# A minibinder at the surface of a HEPN domain-containing protein

The target was a HEPN domain-containing protein, or possibly one domain of it.

Target sequence: MAAQNIPLTYKGHPLRRKDSLIYYGSMAQKYIIMLQILSQKKDQDLDVATKVSVQLQLTDPDLKSRDRVVKKTEKDSLYAAMDVASVWLERALANP

Starting binder sequence: HKMSAEEVYEKYFKKGKKKQKKYFKKFGEENFYKEFKKNFKEAGFSKKLKEKGIKYVSDVSDEALEDFFDNLAFLIIINLLKKAHQ

Predicted starting complex, target first:
């Protein structure tokens, strides 16, 4: 019990970041969002994303990775990418 | 046991940690704290412990706590950058 991961929730779904890769949603559901920071700039010692890819993916482990991508887009900021991610995930889970 | 937002902030964000200094430099401590309170409330930390059957925060590994709060800081930074862009 003490070693359990406690995922952060954003707008009702788990959010987890490792380095440039961000997963939003759960592999236990049919769809998940993958965001990837493609470029960034320095702003007062912080890395600020300037290009972020957003992918809506199927979670089926039997699919090849290219076949899991349902749709994708690119945004100029992480906050714009997260806004799209939340809309896409909610719609996908409501209408599988 | 439930921790208040102030207790979490003091334990994990305010006390002398190197990684918090860059957030405070860019955004100011008061602004960071305001955003922290909002995002911590929305994150449902105490609810998640209850769902996993964890009775005491001390039963959570240091690694899991660090991971959770690093991701929370990440979200806070996203929201503060959004406000600064506007």
């Amino acid at each position: 019990m003490a070693a359990q991961n406690i995922p952060l929730t954003y707008k009702g779904h788990p959010l987890r970041r490792k380095d440039s890769l961000i997963y939003y949603g759960s592999m236990a559901q049919k769809y998940i969002i993958m965001l990837q920071i493609l470029s960034q700039k320095k702003d007062q010692d912080l890395d600020v994303a300037t290009k972020v890819s957003v992918q809506l993916q199927l979670t089926d482990p039997d699919l090849k990775s290219r076949d899991r991508v349902v749709k994708k887009t690119e945004k100029d900021s992480l906050y714009a990418a997260m806004d799209v991610a939340s809309v896409w995930l909610e719609r996908a889970l409501a209408n599988p | 046991h439930k921790m208040s937002a102030e207790e979490v902030y003091e334990k994990y964000f305010k006390k002398g940690k190197k990684k918090q200094k860059k957030y405070f430099k860019k955004f100011g401590e008061e602004n960071f704290y305001k955003e922290f309170k909002k995002n911590f409330k929305e994150a449902g930390f105490s609810k998640k412990l209850k769902e996993k059957g964890i009775k005491y925060v001390s039963d959570v590994s240091d690694e899991a706590l660090e991971d959770f709060f690093d991701n929370l800081a990440f979200l806070i930074i996203i929201n503060l950058l959004k406000k600064a862009h506007q």

Every structure and outcome here reflects a computed view of the interface, not a laboratory measurement.

## Around the target's L8 and R16

In trial 1, E42Q+D59F+N71Y was predicted to cause a large loss of binding. The binder's N71, in helix 5, had rested against target L8 and hydrogen-bonded to the backbone of target R17. Binder D59 only grazed target A2, and E42 had no stable partner on the target. A bulky tyrosine may not have fitted the asparagine's place, but the variant could not be positioned reliably, and no single substitution could be blamed. The starting design remained the current lead.

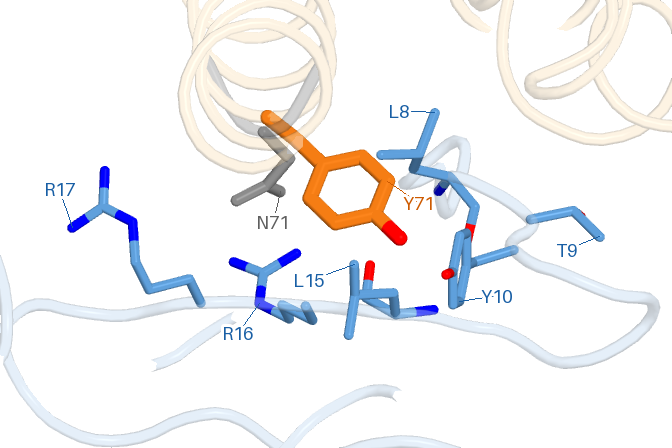
N71Y is overlaid on the earlier pose near target L8, R16 and R17, with the old side chain gray, the new one orange and target residues blue. Dashes in these pictures mark polar contacts in a single prediction; the description keeps to bonds found in a majority of the models.

With E42R alone, in trial 2, binding was expected to fall far below that of the current lead. Binder E42 sat in helix 3 without a lasting target contact, so the contacts did not explain why no dependable complex emerged. The glutamate may have supported the binder's own fold or charge balance, which could also have mattered in trial 1.

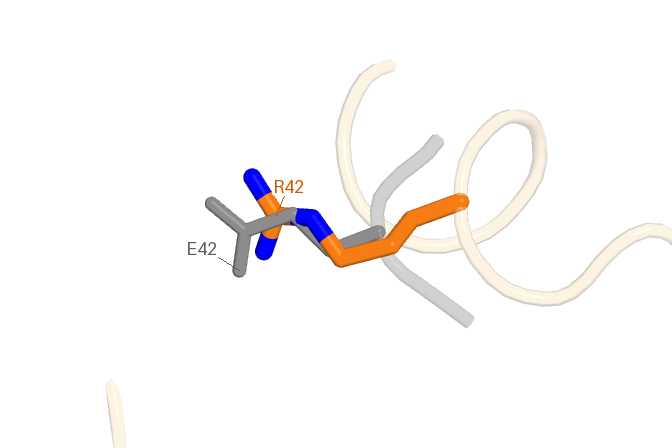
E42R is shown with no target residue near enough to be drawn.

Trial 3, A43L+D67Y+F68S, was modelled as binding far less tightly than the current lead, with no well-defined placement. The binder's F68 had lain against target I6, P7 and L8, a nonpolar stretch that a small, polar serine would cover poorly. Tyrosine could not reproduce the salt bridge from binder D67 to target R16, and leucine may have crowded the spot where binder A43 brushed target L8 and T9.

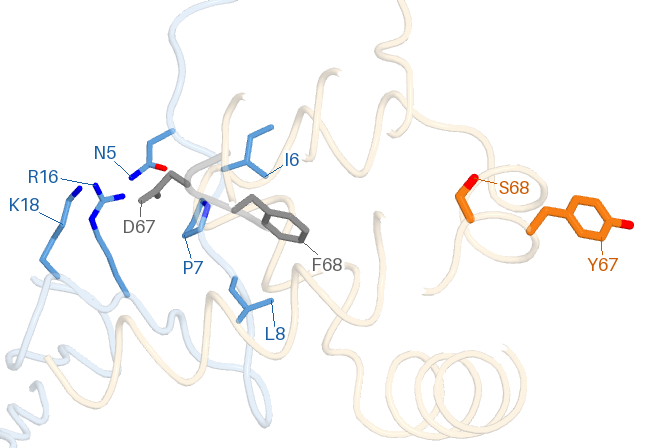
F68S and D67Y are overlaid on the earlier pose beside target I6, P7, L8 and R16.

Owing to Y23S+D67S+D70P, in trial 4, the predicted interaction was severely undermined. The substitutions removed the binder ring that had touched target L46 and, again, the charge paired with target R16. Binder D70 had no regular target contact, but proline lacks the amide hydrogen that a helix needs and may have distorted helix 5. No reliable complex was available to separate these effects.

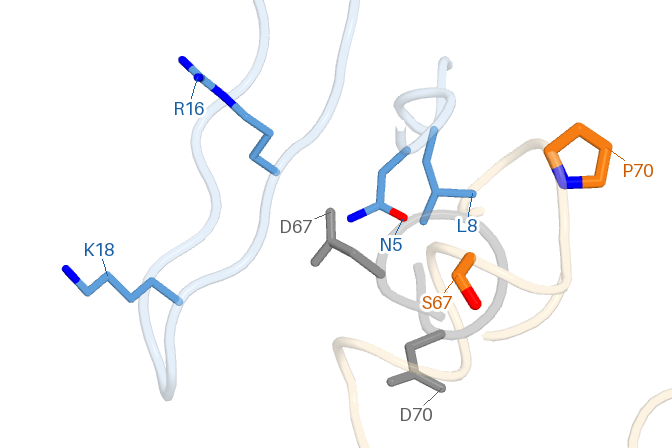
D67S and D70P appear with target N5, L8, R16 and K18.

## Along the target's N-terminal segment

For trial 5, the calculations indicated that K17F+K48S+L81E favored complex formation. The binder's K48, in helix 4, had stretched along target I6 to T9 and hydrogen-bonded to T9. The shorter serine sat against target P7 and bonded to its backbone, while binder A43 gained a backbone-to-backbone hydrogen bond with target T9. Removing the long side chain may have let the two main chains approach.

Binder position 17, in a loop, engaged the target neither before nor after, and E81 only skimmed target V48 and Y79, where leucine had packed against V48. The binder also lost the K25 salt bridge to target D45, the F27 contact with target L46 and the N71 bond to the backbone of target R17. The credit could not be divided, and all three substitutions passed into the current lead.

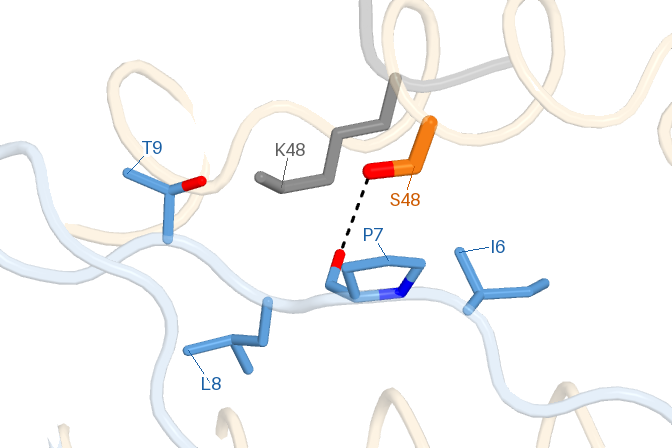
K48S is shown beside target I6, P7, L8 and T9.

Had the binder taken on K26L+L72V+L75V, as in trial 6, the expected result would have been a large loss of binding. Leucine could not keep the salt bridge between binder K26 and target D43. Binder L72 and L75 had both met target L8, with L75 also reaching Y10, and valine, shorter and less suited to a helix, may have left that surface poorly covered. The variant's placement was too uncertain to tell.

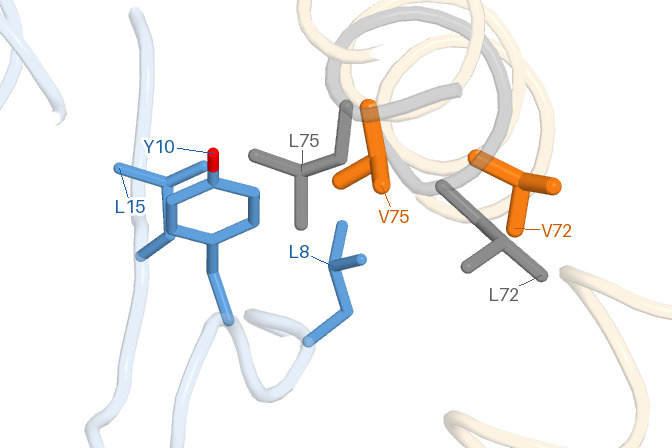
L75V and L72V appear with target L8, Y10 and L15.

Once A43G+K52D+H85S was introduced, in trial 7, binding was expected to drop steeply. Each replaced residue had made a hydrogen bond: A43 to the backbone of target T9, K52 to that of target N5, and H85 to target Y79. Glycine could still form a backbone bond but may have loosened helix 3, while aspartate and serine probably lacked the reach of the original side chains. No convincing bound arrangement was found.

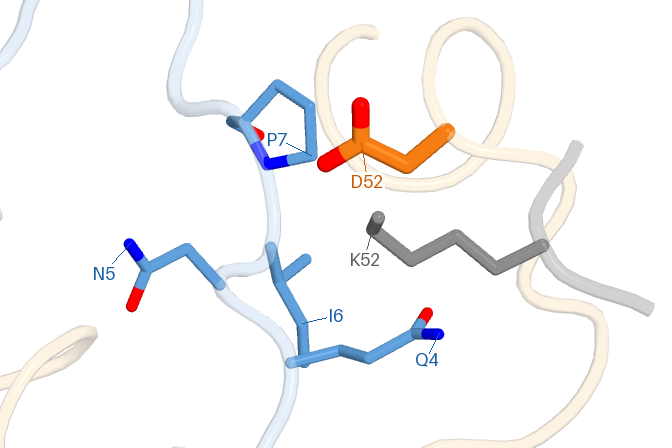
K52D is overlaid on the earlier pose near target Q4, N5, I6 and P7.

Taken alone, K52M in trial 8 was predicted to bind about as tightly as the current lead. Methionine gave up the hydrogen bond to the target's N5 backbone and settled against I6, which binder A64 now also touched. The added nonpolar contact seemed to offset the lost polar one, and the substitution was not retained from this trial.

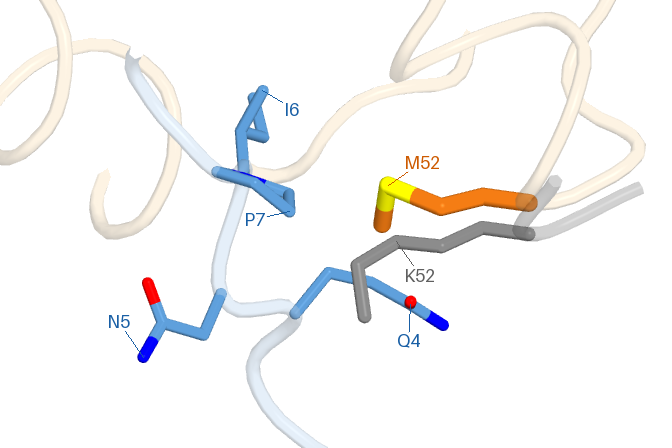
K52M is shown with target Q4, N5, I6 and P7.

## The helix 2 flank and the length of helix 5

With K22N+S61R+E63M, in trial 9, the modelled interaction was greatly weakened and lost its defined geometry. Binder K22 had leaned on target L46, probably through the hydrocarbon stem that asparagine largely lacks. Binder S61 and E63 lay by target A3, the first only just in contact. Their replacements added bulk and made that region more positive, though the cause remained unresolved.

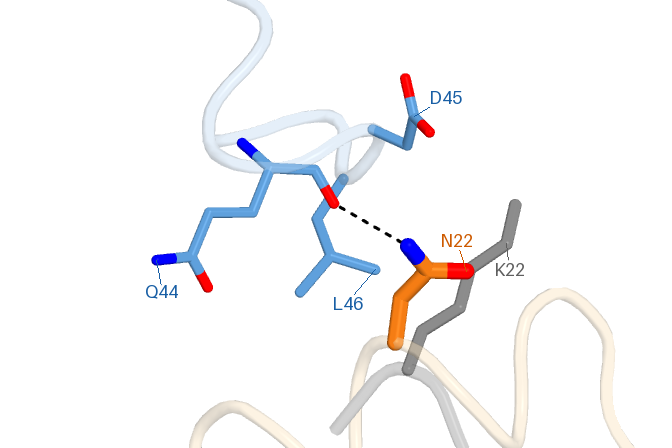
K22N appears beside target Q44, D45 and L46.

In trial 10, the calculations indicated that I76V was roughly neutral toward complex formation. Neither side chain at this helix 5 position held a target contact, so trimming one carbon apparently cost little. Binder K22 picked up a contact with target D45, but the current lead was kept.

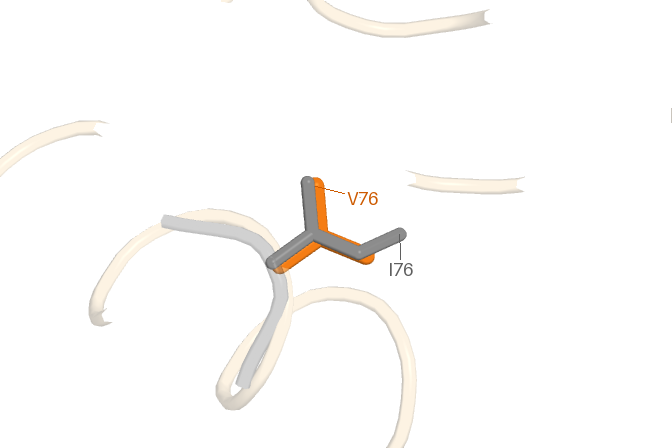
I76V is shown with no target residue within drawing distance.

Adopting E63M+D67H+K82Y, in trial 11, would have brought a large predicted loss of binding. The binder's K82 had done two jobs, lying against target Y79 and forming a salt bridge with D83, and tyrosine could not supply the charge. Binder D67 by now only grazed target N5, while E63M, next to target A3, was shared with trial 9. Without a trustworthy complex, the missing salt bridge was only one candidate explanation.

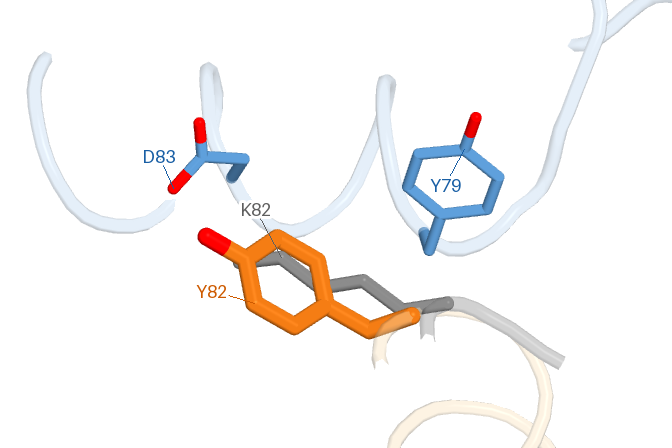
K82Y appears with target Y79 and D83.

## The patches at target I6 and Y79

With F45H+A64P+F68H in place, in trial 12, binding was expected to decrease sharply, and no clear binding mode remained. Binder F45 and F68 had both pressed on target I6, with F68 extending over P7 and L8. Histidine kept a ring but was smaller and more polar, probably a poor match for this patch. Proline at binder position 64, where alanine had lightly touched target A3, Q4 and I6, may also have disturbed helix 5.

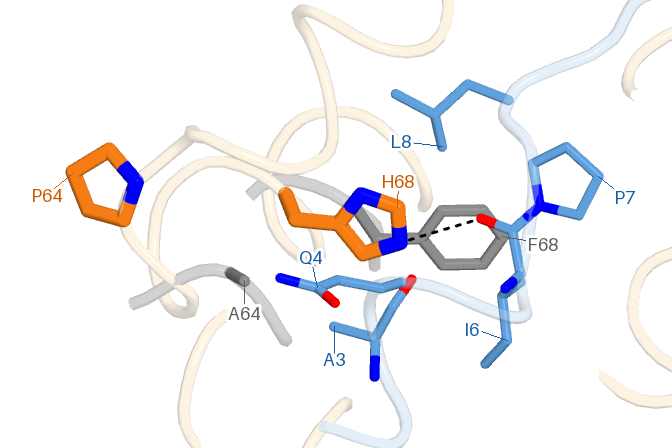
F68H and A64P are shown with target A3, Q4, I6, P7 and L8.

On its own, H85F in trial 13 was computed to bind less tightly than the current lead. The binder's histidine had both contacted target Y79 and hydrogen-bonded to it, whereas phenylalanine kept only the contact. This isolated substitution suggested that the polar bond was worth more here than extra hydrophobicity.

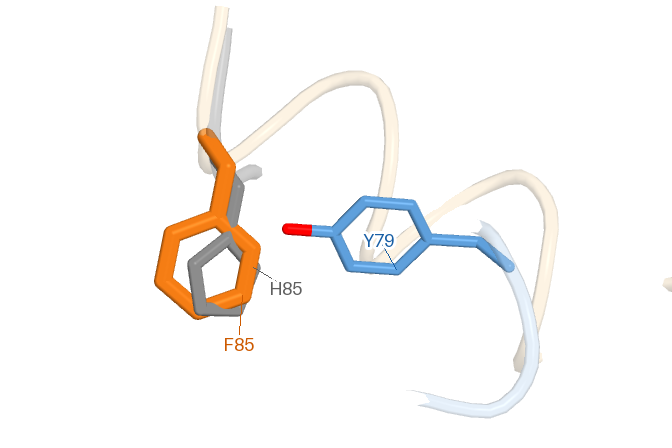
H85F is shown next to target Y79.

Through F45R+E63D+K82M, in trial 14, the predicted interaction was badly undermined, and the binder shifted on the target. Its R45 and D63 no longer held target I6 and A3, respectively. Its M82 nestled among target Y10, Y79 and M82 but could not pair with D83. The binder also lost the K26 salt bridge to target D43 and the hydrogen bonds from A43 and S48 to the target backbone. New contacts from binder K22 to target D45 and from binder S46 to target P7 apparently did not compensate. Placing a charge by the target's nonpolar I6 and removing one by its acidic D83 may both have contributed.

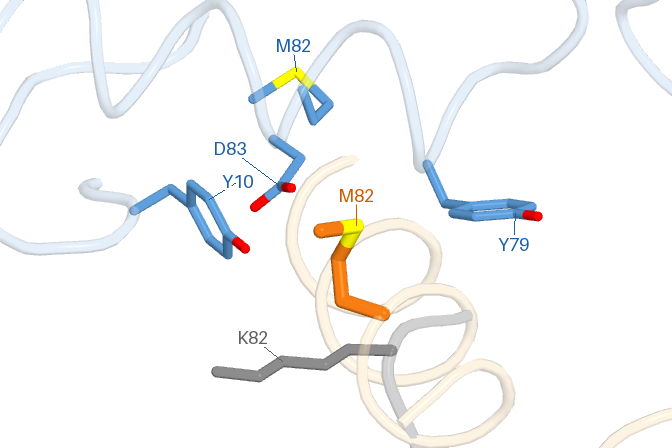
K82M appears with target Y10, Y79, M82 and D83, with the old binder overlaid on the new pose.

For trial 15, the calculations indicated that S48M disfavored complex formation. Methionine touched target I6 and P7, and binder K26 gained a contact with target Q44, but the hydrogen bond to the P7 backbone disappeared. Together with trial 5, this suggested that a short hydrogen-bond donor suited binder position 48 better than a long side chain.

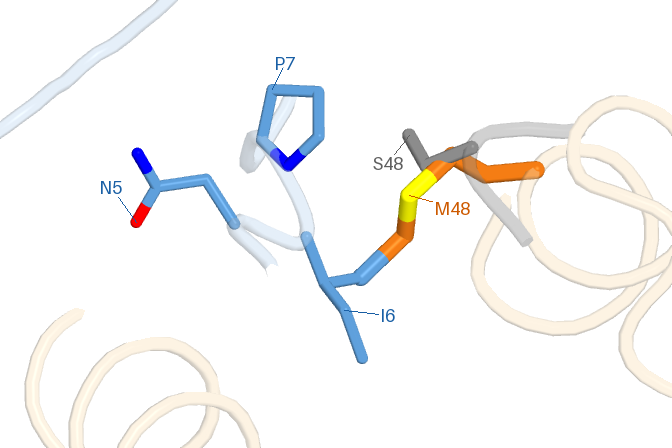
S48M is shown beside target N5, I6 and P7.

## The rim near target N5 and Y10

In trial 16, taking on G16L+K52M+Y56D was predicted to improve binding. As in trial 8, binder M52 traded the bond to target N5 for contact with I6, joined by binder A64. Binder K26 also reached target Q44. Because K52M alone had been neutral, the gain probably involved G16L, Y56D or the combination, yet neither position held a target contact before or after. Leucine may have steadied helix 1 better than glycine did. All three substitutions entered the current lead.

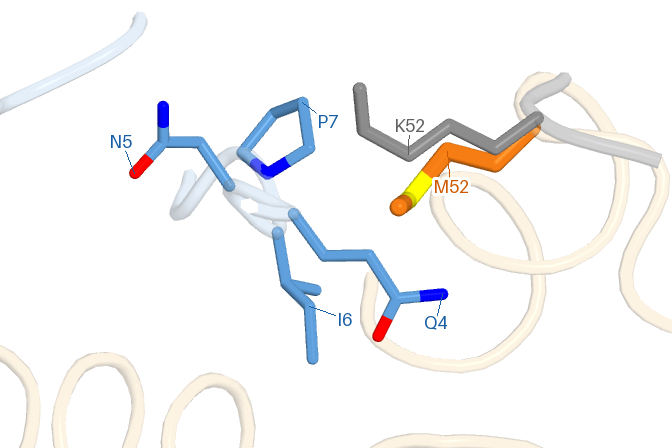
K52M appears among target Q4, N5, I6 and P7.

Once N39I was added, in trial 17, binding was expected to rise far above that of the current lead. Binder N39, in helix 3, had only brushed target Y10, and isoleucine made no lasting target contact, so its own contacts did not explain the gain. Elsewhere, binder N79 gained a hydrogen bond to target Y10, binder K22 a salt bridge with target D45, and binder F68 contact with target P7. The nonpolar residue may have adjusted the packing of the binder's helices. It was carried forward.

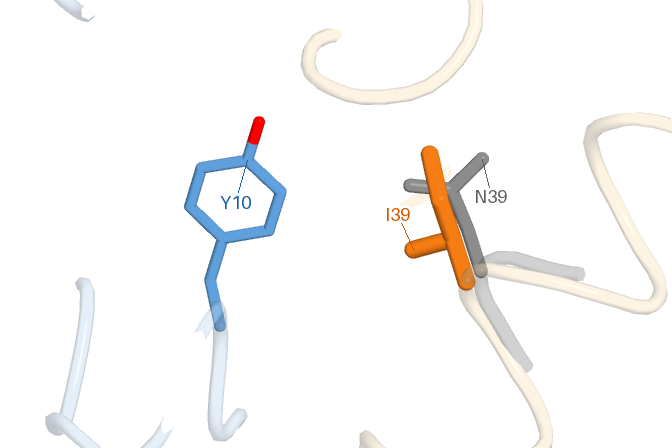
N39I is shown near target Y10.

## What the target asked of a binder

The best design carried G16L+K17F+N39I+K48S+K52M+Y56D+L81E. It was predicted to bind far better than the starting design, through a confidently modelled interface.

Final sequence: HKMSAEEVYEKYFKKLFKKQKKYFKKFGEENFYKEFKKIFKEAGFSKSLKEMGIKDVSDVSDEALEDFFDNLAFLIIINLEKKAHQ

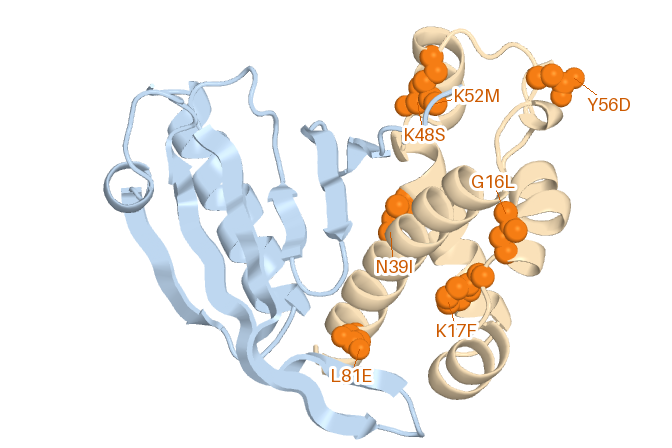
The whole final complex is shown with the target pale blue, the binder pale orange and the side chains that differ from the start as orange spheres.

The predictions favored a broad nonpolar face. Binder F45, L49, M52, V60, A64 and F68 gathered around target I6, and binder L75 covered target L8, Y10 and L15. Binder F74 and I78, never varied, extended this face toward target I22, L78 and Y79.

Around it, they favored well-placed polar contacts: a small serine at binder position 48 for the target's P7 backbone, the main chain of binder A43 for target T9, and hydrogen-bonding residues at binder positions 79 and 85 for target Y10 and Y79. Lysines at binder positions 22, 26 and 82 met target D45, D43 and D83. Positions without direct contacts mattered too, with isoleucine preferred to asparagine at 39 and glutamate to arginine at 42.

The predictions argued directly against methionine at binder position 48 and phenylalanine at 85. On the weaker evidence of combined substitutions, they also argued against prolines in helix 5, smaller or more polar residues on the nonpolar face, and removal of the lysines facing the target's aspartates.